Side-chain swaps in a minibinder against an N-acetyltransferase

The starting design is a 65-residue helical minibinder that sits against an N-acetyltransferase from Gammaproteobacteria, mainly through its second and third helices. Every structure and effect described here comes from a computed prediction of the interface, not from measurement.

Target sequence: MHAIKLTSTHCIIRPFQLKDLECFAEYRGQESVARYQSWSNYSYQDAVKLFEAMDYSTFGSIGQWYQLAIVAKKGDSLLGDLAIHFVDEQQLEIGFTVAPQFQGQGIASEAVSALLAYVFTHLKIHRVTATTDVNNVASYKLLEKLKFRREAHFIQNIFFKGKWGDEYQYALLRSESVSRK

Starting design: MSALERRVQRISVFHQPEFIEILDRFVAGEATEDDELTIRSMAARALTPEEIDELLEQARAEAAQ

Structure prediction before any mutation:
């Protein structure tokens, strides 16, 4: 019933299923994940609300965000998640999280690379962006490893957890992601 | 899906959990000044100031029911 399923070397990227939500809420609630995100305390009910709002039959709809599960090929266990926002017919915004116990194993790099290959080659997307907290070094270093370019430093543009914070915005073009032919 | 829910869906999924909790506090009449700063900054790239004003008026109207 779901419009998207991507396979990489060790992972499958697919729509969330009800069975994913307990693990999803658990790792989102961990302090190391929540530190650079808008939430302070993430519950199972928060995961259910996100899941119930998701309509994968409309995948690709302009203006919509979609959350995708990153799961192990073997055993289908939840490793992390990807998010896609269809900004317009030619541009996407993305995000990613890997559960703390699976970090440092190349999962985010592999999953994001698979997503980029799909959106650039099958969906013919021109440009992909990602925005991250300037203190989230792991996140923006991954984007730089994947050859995203830092296009903006937004100074004190977001207020959360009692203070104003900064964000970086990164971008990658289809022409930049394709190897020389 | 309600008009309110459709506007929430335009907000980054990295902000939506907190955005929804803040809207719930507006509906309950429990929102703080920090909540308003948070929700406006989260929405700034997705909604105009007028759309944000309308969103918050809708949430407050639900509180009055």
């Amino acid at each position: 019933m779901h419009a998207i399923k991507l396979t990489s070397t060790h992972c499958i990227i697919r729509p969330f299923q009800l069975k994913d939500l307990e693990c999803f809420a658990e790792y989102r609630g961990q302090e190391s994940v929540a530190r650079y995100q808008s939430w302070s305390n993430y519950s199972y009910q928060d995961a259910v609300k996100l899941f119930e709002a998701m309509d994968y039959s409309t995948f690709g709809s302009i203006g919509q965000w979609y959350q995708l599960a990153i799961v192990a090929k073997k055993g289908d266990s939840l490793l992390g998640d990807l998010a896609i926002h269809f900004v317009d017919e030619q541009q996407l915004e993305i995000g990613f999280t890997v559960a703390p116990q699976f970090q440092g194993q190349g999962i985010a790099s592999e999953a994001v690379s698979a997503l980029l290959a799909y959106v650039f080659t099958h969906l013919k997307i021109h440009r992909v962006t990602a925005t991250t907290d300037v203190n989230n070094v792991a996140s923006y270093k991954l984007l730089e490893k994947l050859k995203f370019r830092r296009e903006a430093h937004f100074i004190q543009n977001i207020f959360f957890k009692g203070k104003w914070g900064d964000e970086y915005q990164y971008a990658l073009l289809r022409s930049e992601s394709v190897s020389r032919k | 899906m309600s008009a309110l829910e459709r506007r929430v869906q335009r907000i980054s999924v990295f902000h939506q959990p907190e955005f929804i909790e803040i809207l719930d506090r507006f509906v309950a009449g429990e929102a703080t000044e920090d909540d308003e700063l948070t929700i406006r900054s989260m929405a700034a790239r997705a909604l105009t100031p007028e759309e944000i004003d309308e969103l918050l008026e809708q949430a407050r109207a639900e509180a009055a029911q």

At the end of helix 1 and the start of helix 2, binder residues I11, S12 and V13 meet target W65. Further along helix 2, binder P17 rests on target W39 and Y42, E21 lies near target D46, and D24 forms a salt bridge with target K49. Helix 3 lines up binder D34, L37, T38 and S41 against target F159, and binder R45 pairs with target E167.

Each mutant is built on and compared with the reference, the best design so far, which at first is the starting design. Target residues are always labelled as such, and all others belong to the binder.

1. With F14R, the binder is predicted to grip the target better. In helix 2, F14 offers only a backbone hydrogen bond to target S38. Arginine instead lies against target T131 and T132 and forms salt bridges with target D133 and E167. A long, positive side chain probably suits this acidic patch better than an uncharged ring does. This mutant becomes the reference.

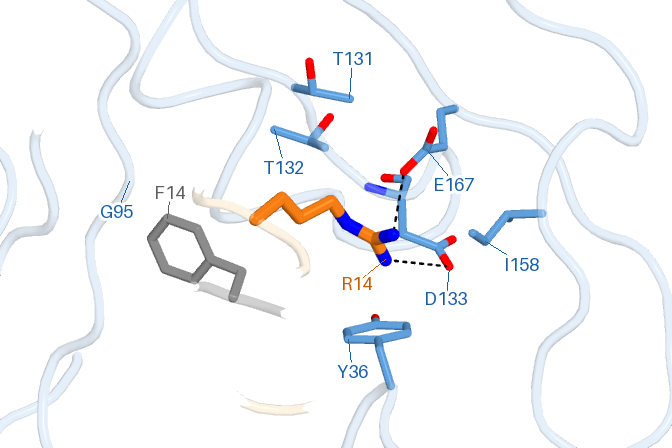
F14R with target T131, T132, D133 and E167, showing the old side chain in gray, the new one in orange and target residues in blue. Only one of the repeated predictions is pictured each time, with dashes for its possible hydrogen bonds; only those that persist from model to model count as bonds in the text.

2. As far as predicted binding goes, S41M is strongly detrimental. The serine in helix 3 nestles among target I158, F159 and W164 and hydrogen bonds to the backbone of target F159. The mutant cannot be placed reliably on the target, so its contacts are unknown. Methionine lacks the hydroxyl and may be too large for the space. The reference keeps S41.

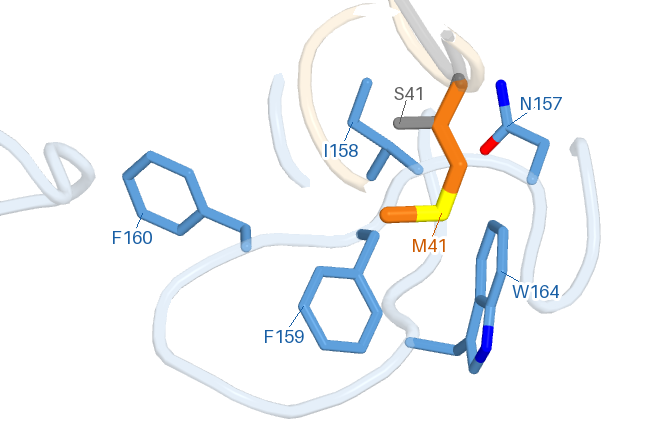
S41M laid onto the earlier design's pose, with target I158, F159 and W164.

3. Judged against the reference, R25Q confers essentially no change in predicted binding. Neither arginine nor glutamine at this helix 2 position keeps a lasting contact with the target, which probably explains the indifference. Elsewhere, H15 gains contact with target S38, while Q9 and V13 lose backbone hydrogen bonds. The swap is not kept.

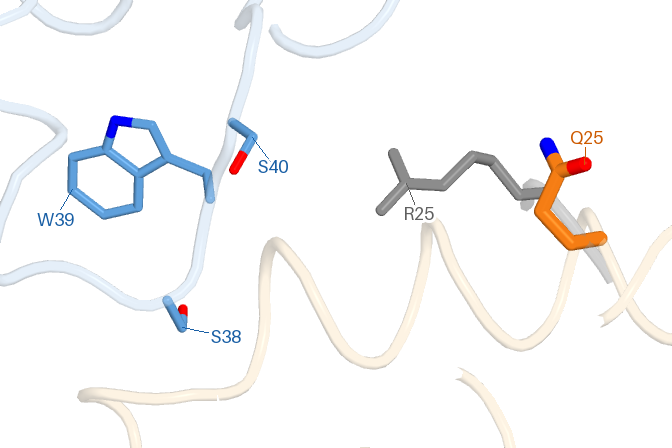
R25Q with target S38, W39 and S40.

4. The R14T+E18V+D24K mutant is expected to bind on a par with the reference. All three swaps lie in helix 2. T14 gives up the salt bridges to target D133 and E167 but hydrogen bonds to the backbone of target T131. Position 18 moves from target W39 to target F160, and the charge reversal at 24 changes its partner from target K49 to target D46. Gains may offset losses, but the separate effects are unknown. The reference stands.

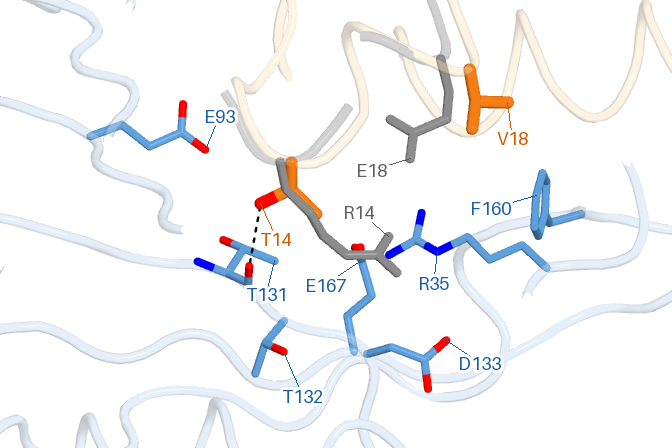
R14T+E18V with target T131, D133, F160 and E167.

5. For R25K, the computed verdict is an equivalent binder. Lysine keeps the positive charge at this helix 2 position and, like arginine, finds no stable partner on the target. Since keeping and removing the charge give the same result, position 25 seems to contribute little. R25 stays.

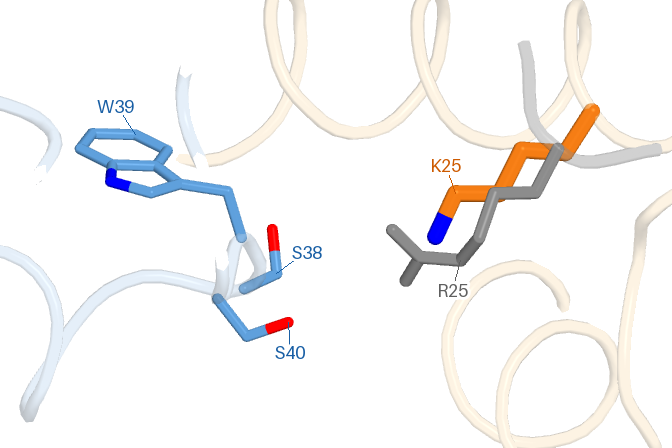
R25K with target S38, W39 and S40.

6. D34I makes a far worse binder in the prediction. D34 lies against target F159 near the start of helix 3, and with isoleucine no dependable bound arrangement emerges. A hydrophobic side chain might seem a natural partner for that ring, so the contact alone does not explain the loss. Aspartate often stabilizes the first turn of a helix, and a branched replacement may disturb it. The swap is dropped.

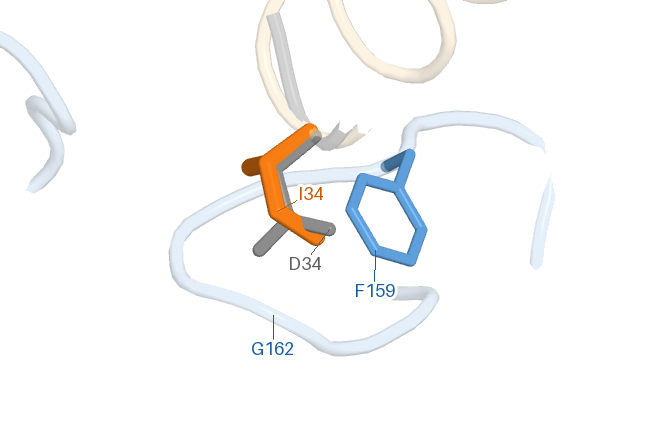
D34I laid onto the earlier design's pose, with target F159 and G162.

7. With S12K, the modelled binder grips the target worse. In the reference, this serine in the loop before helix 2 hydrogen bonds to target E93. Lysine forms a salt bridge with that glutamate and leans on target W65, but the binder shifts. Q9 and V13 lose contacts with target H85, and V13 loses its backbone hydrogen bond to target E93. The new charge pair apparently fails to repay the disturbance around it, and S12 stays.

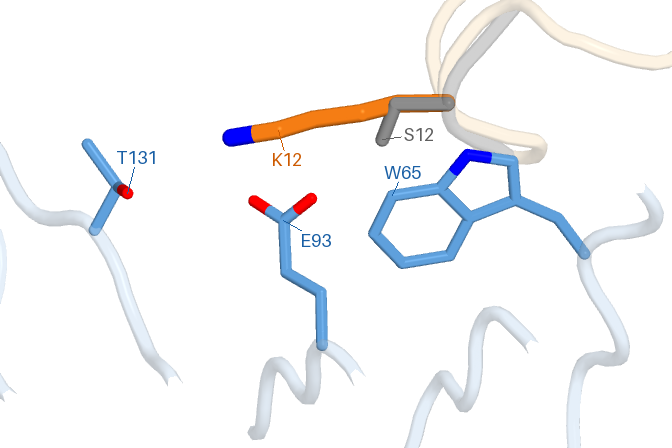
S12K with target W65, E93 and T131, the old binder laid onto the new pose.

8. For binding the target, Q16A is predicted to be neutral. Glutamine in helix 2 touches target W65, and alanine still does. This suggests that the polar end of glutamine adds little beside the aromatic ring. The reference is unchanged.

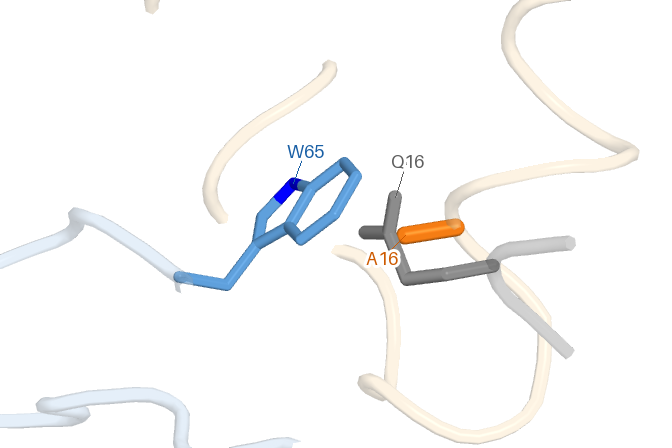
Q16A with target W65.

9. Compared with the reference, E21D leaves computed binding about the same. The glutamate in helix 2 sits close to target D46, which is also negative. Aspartate is shorter but leaves the same charge near the same neighbor, so any repulsion probably persists. The swap is not adopted.

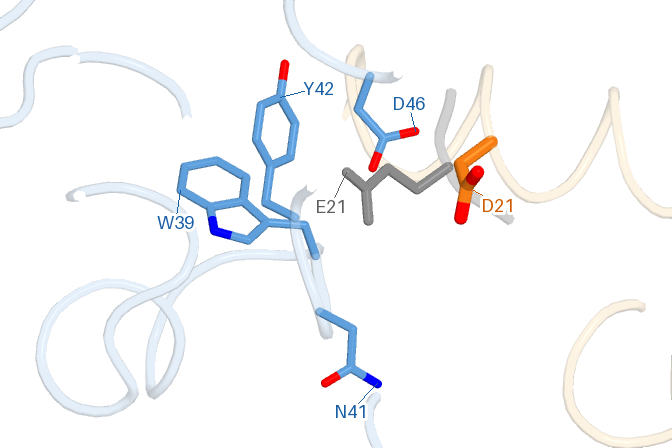
E21D with target W39, N41, Y42 and D46.

10. The V13R mutant is expected to bind more loosely than the reference. At the start of helix 2, valine fits against target strand residues A83, H85, E93 and I94, and its backbone hydrogen bonds to target E93. Arginine reaches toward target L50 and hydrogen bonds to target Q67 and the backbone of target W65. New backbone bonds appear nearby, but Q9 loses its bond to target H85, S12 its bond to target E93, and R14 its contact with target T131. Compact valine probably seats this segment better, and it is retained.

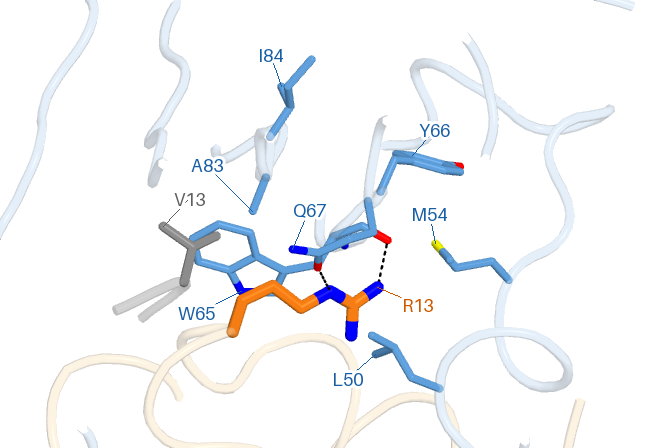
V13R with target L50, W65, Q67 and A83.

11. For E21K+L37E+R45V, the predicted verdict is a severely impaired binder. In the reference, E21 is near target D46, L37 in helix 3 covers target F159, and loop residue R45 touches target F154 and pairs with target E167. The mutant's placement is too uncertain to show new contacts. Lysine could ease the repulsion at 21, whereas a charge at 37 and a short side chain at 45 could be costly, but no single swap can be blamed. None is carried forward.

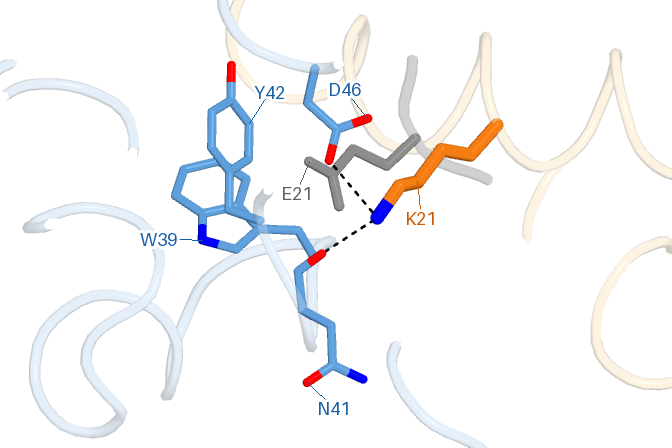
E21K with target W39, N41, Y42 and D46.

12. R7L+E18R+E21M makes a better binder in the prediction. Position 7 in helix 1 has no lasting target contact before or after. In helix 2, R18 keeps the contact that glutamate has with target W39, and also lies against target S38 and hydrogen bonds to its backbone. M21 removes the negative charge near target D46 and settles against target Y42 and D46. Elsewhere, L37 gains target W164, while R45 loses its salt bridge. Trading repulsion for packing is a plausible benefit, though the credit belongs to the set. All three swaps enter the reference, joining F14R.

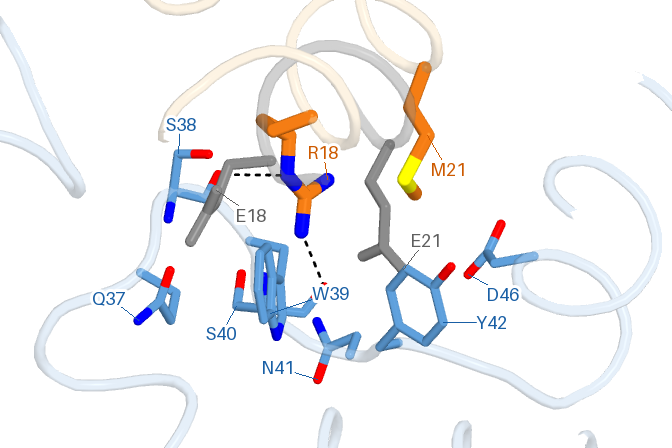
E18R+E21M with target S38, W39, Y42 and D46.

13. With S41T, the binder is predicted to grip the target far worse. Threonine keeps the hydrogen bond from helix 3 to the backbone of target F159 and still touches target I158 and W164, but its packing against target F159 is lost. Across the interface, Q9 and V13 lose contact with target H85, while I11 and S12 engage target W65. One added methyl group may be enough to unseat the binder, which fits the result with the larger methionine. S41 stays.

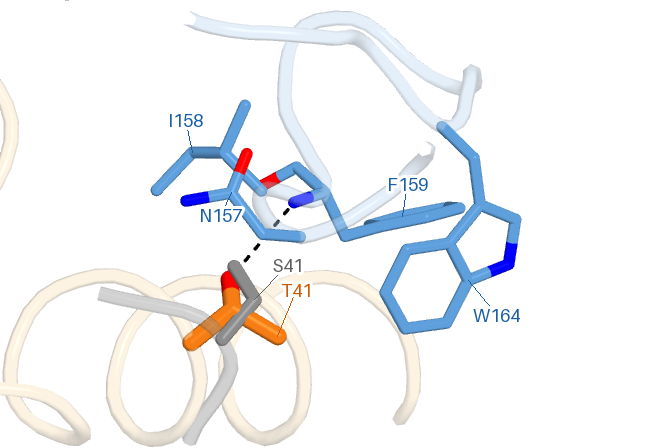
S41T with target N157, I158, F159 and W164.

14. As far as modelled binding goes, Q16M is beneficial. Methionine rests on target W65, as glutamine does, and its helix 2 neighbor P17 gains contacts with target F24, Y42 and L50. R14 and H15 give up contacts with target S38. Since alanine is neutral here, the gain probably needs a side chain that is both nonpolar and long enough to fit well against the ring. Q16M joins the reference.

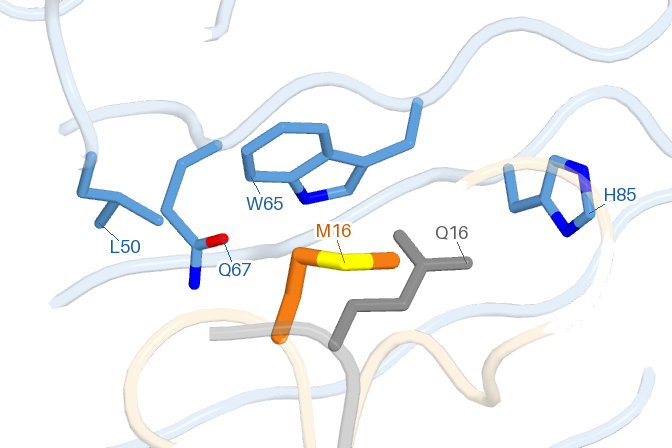
Q16M with target L50, W65, Q67 and H85.

15. Judged against the reference, S12Y+R18W+S41H confers greatly diminished predicted binding. Before the swaps, loop residue S12 bonds to target E93, R18 in helix 2 now lies on target F160, and S41 in helix 3 tucks against target I158, F159 and W164. With bulky rings at all three positions, no trustworthy complex emerges. The earlier mutants suggest crowding at 41 and perhaps 12, but this one cannot separate the effects. The reference is kept.

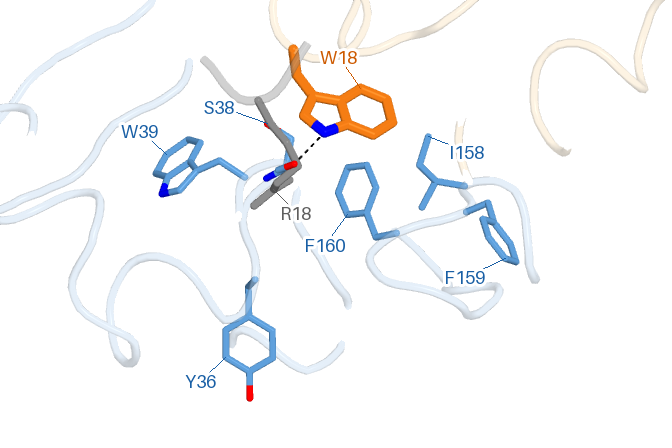
R18W with target S38, W39, F159 and F160.

The best design overall is mutant 14, which carries R7L+F14R+Q16M+E18R+E21M. It is predicted to bind far better than the starting design, and its interface is modelled with confidence.

Final design: MSALERLVQRISVRHMPRFIMILDRFVAGEATEDDELTIRSMAARALTPEEIDELLEQARAEAAQ

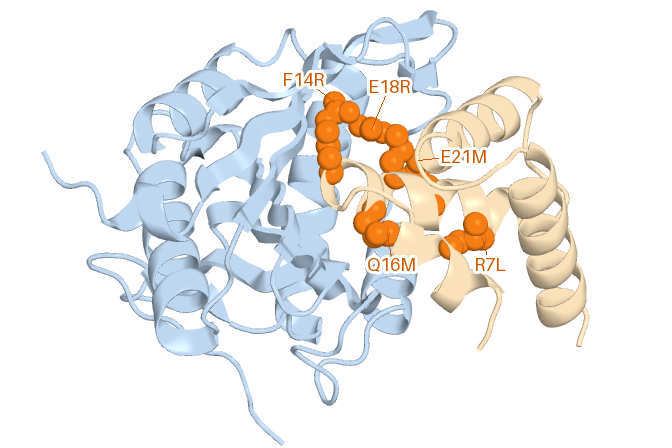
The whole final complex, with the target in pale blue, the binder in pale orange and side chains that differ from the start as orange spheres.

The predictions favor a binder whose interface runs along helix 2, the loop before it, and helix 3. Small S12 and compact V13 suit the target strands around H85 and E93. Arginine at 14 suits acidic target D133 and E167, although threonine is tolerated alongside other swaps. A long nonpolar side chain at 16 suits target W65, with P17 and I20 extending the hydrophobic contact to target L50. Arginine at 18 and methionine at 21, beside target Y42 and D46, are favored as part of a set, and D24 pairs with target K49. Position 25 appears to matter little.

On helix 3, the predictions favor keeping D34, L37, T38 and S41 around target F159, with the clearest case for a small serine at 41. They argue against added bulk at 41, isoleucine at 34, and long positive side chains at 12 or 13, where new contacts come at the expense of neighboring ones.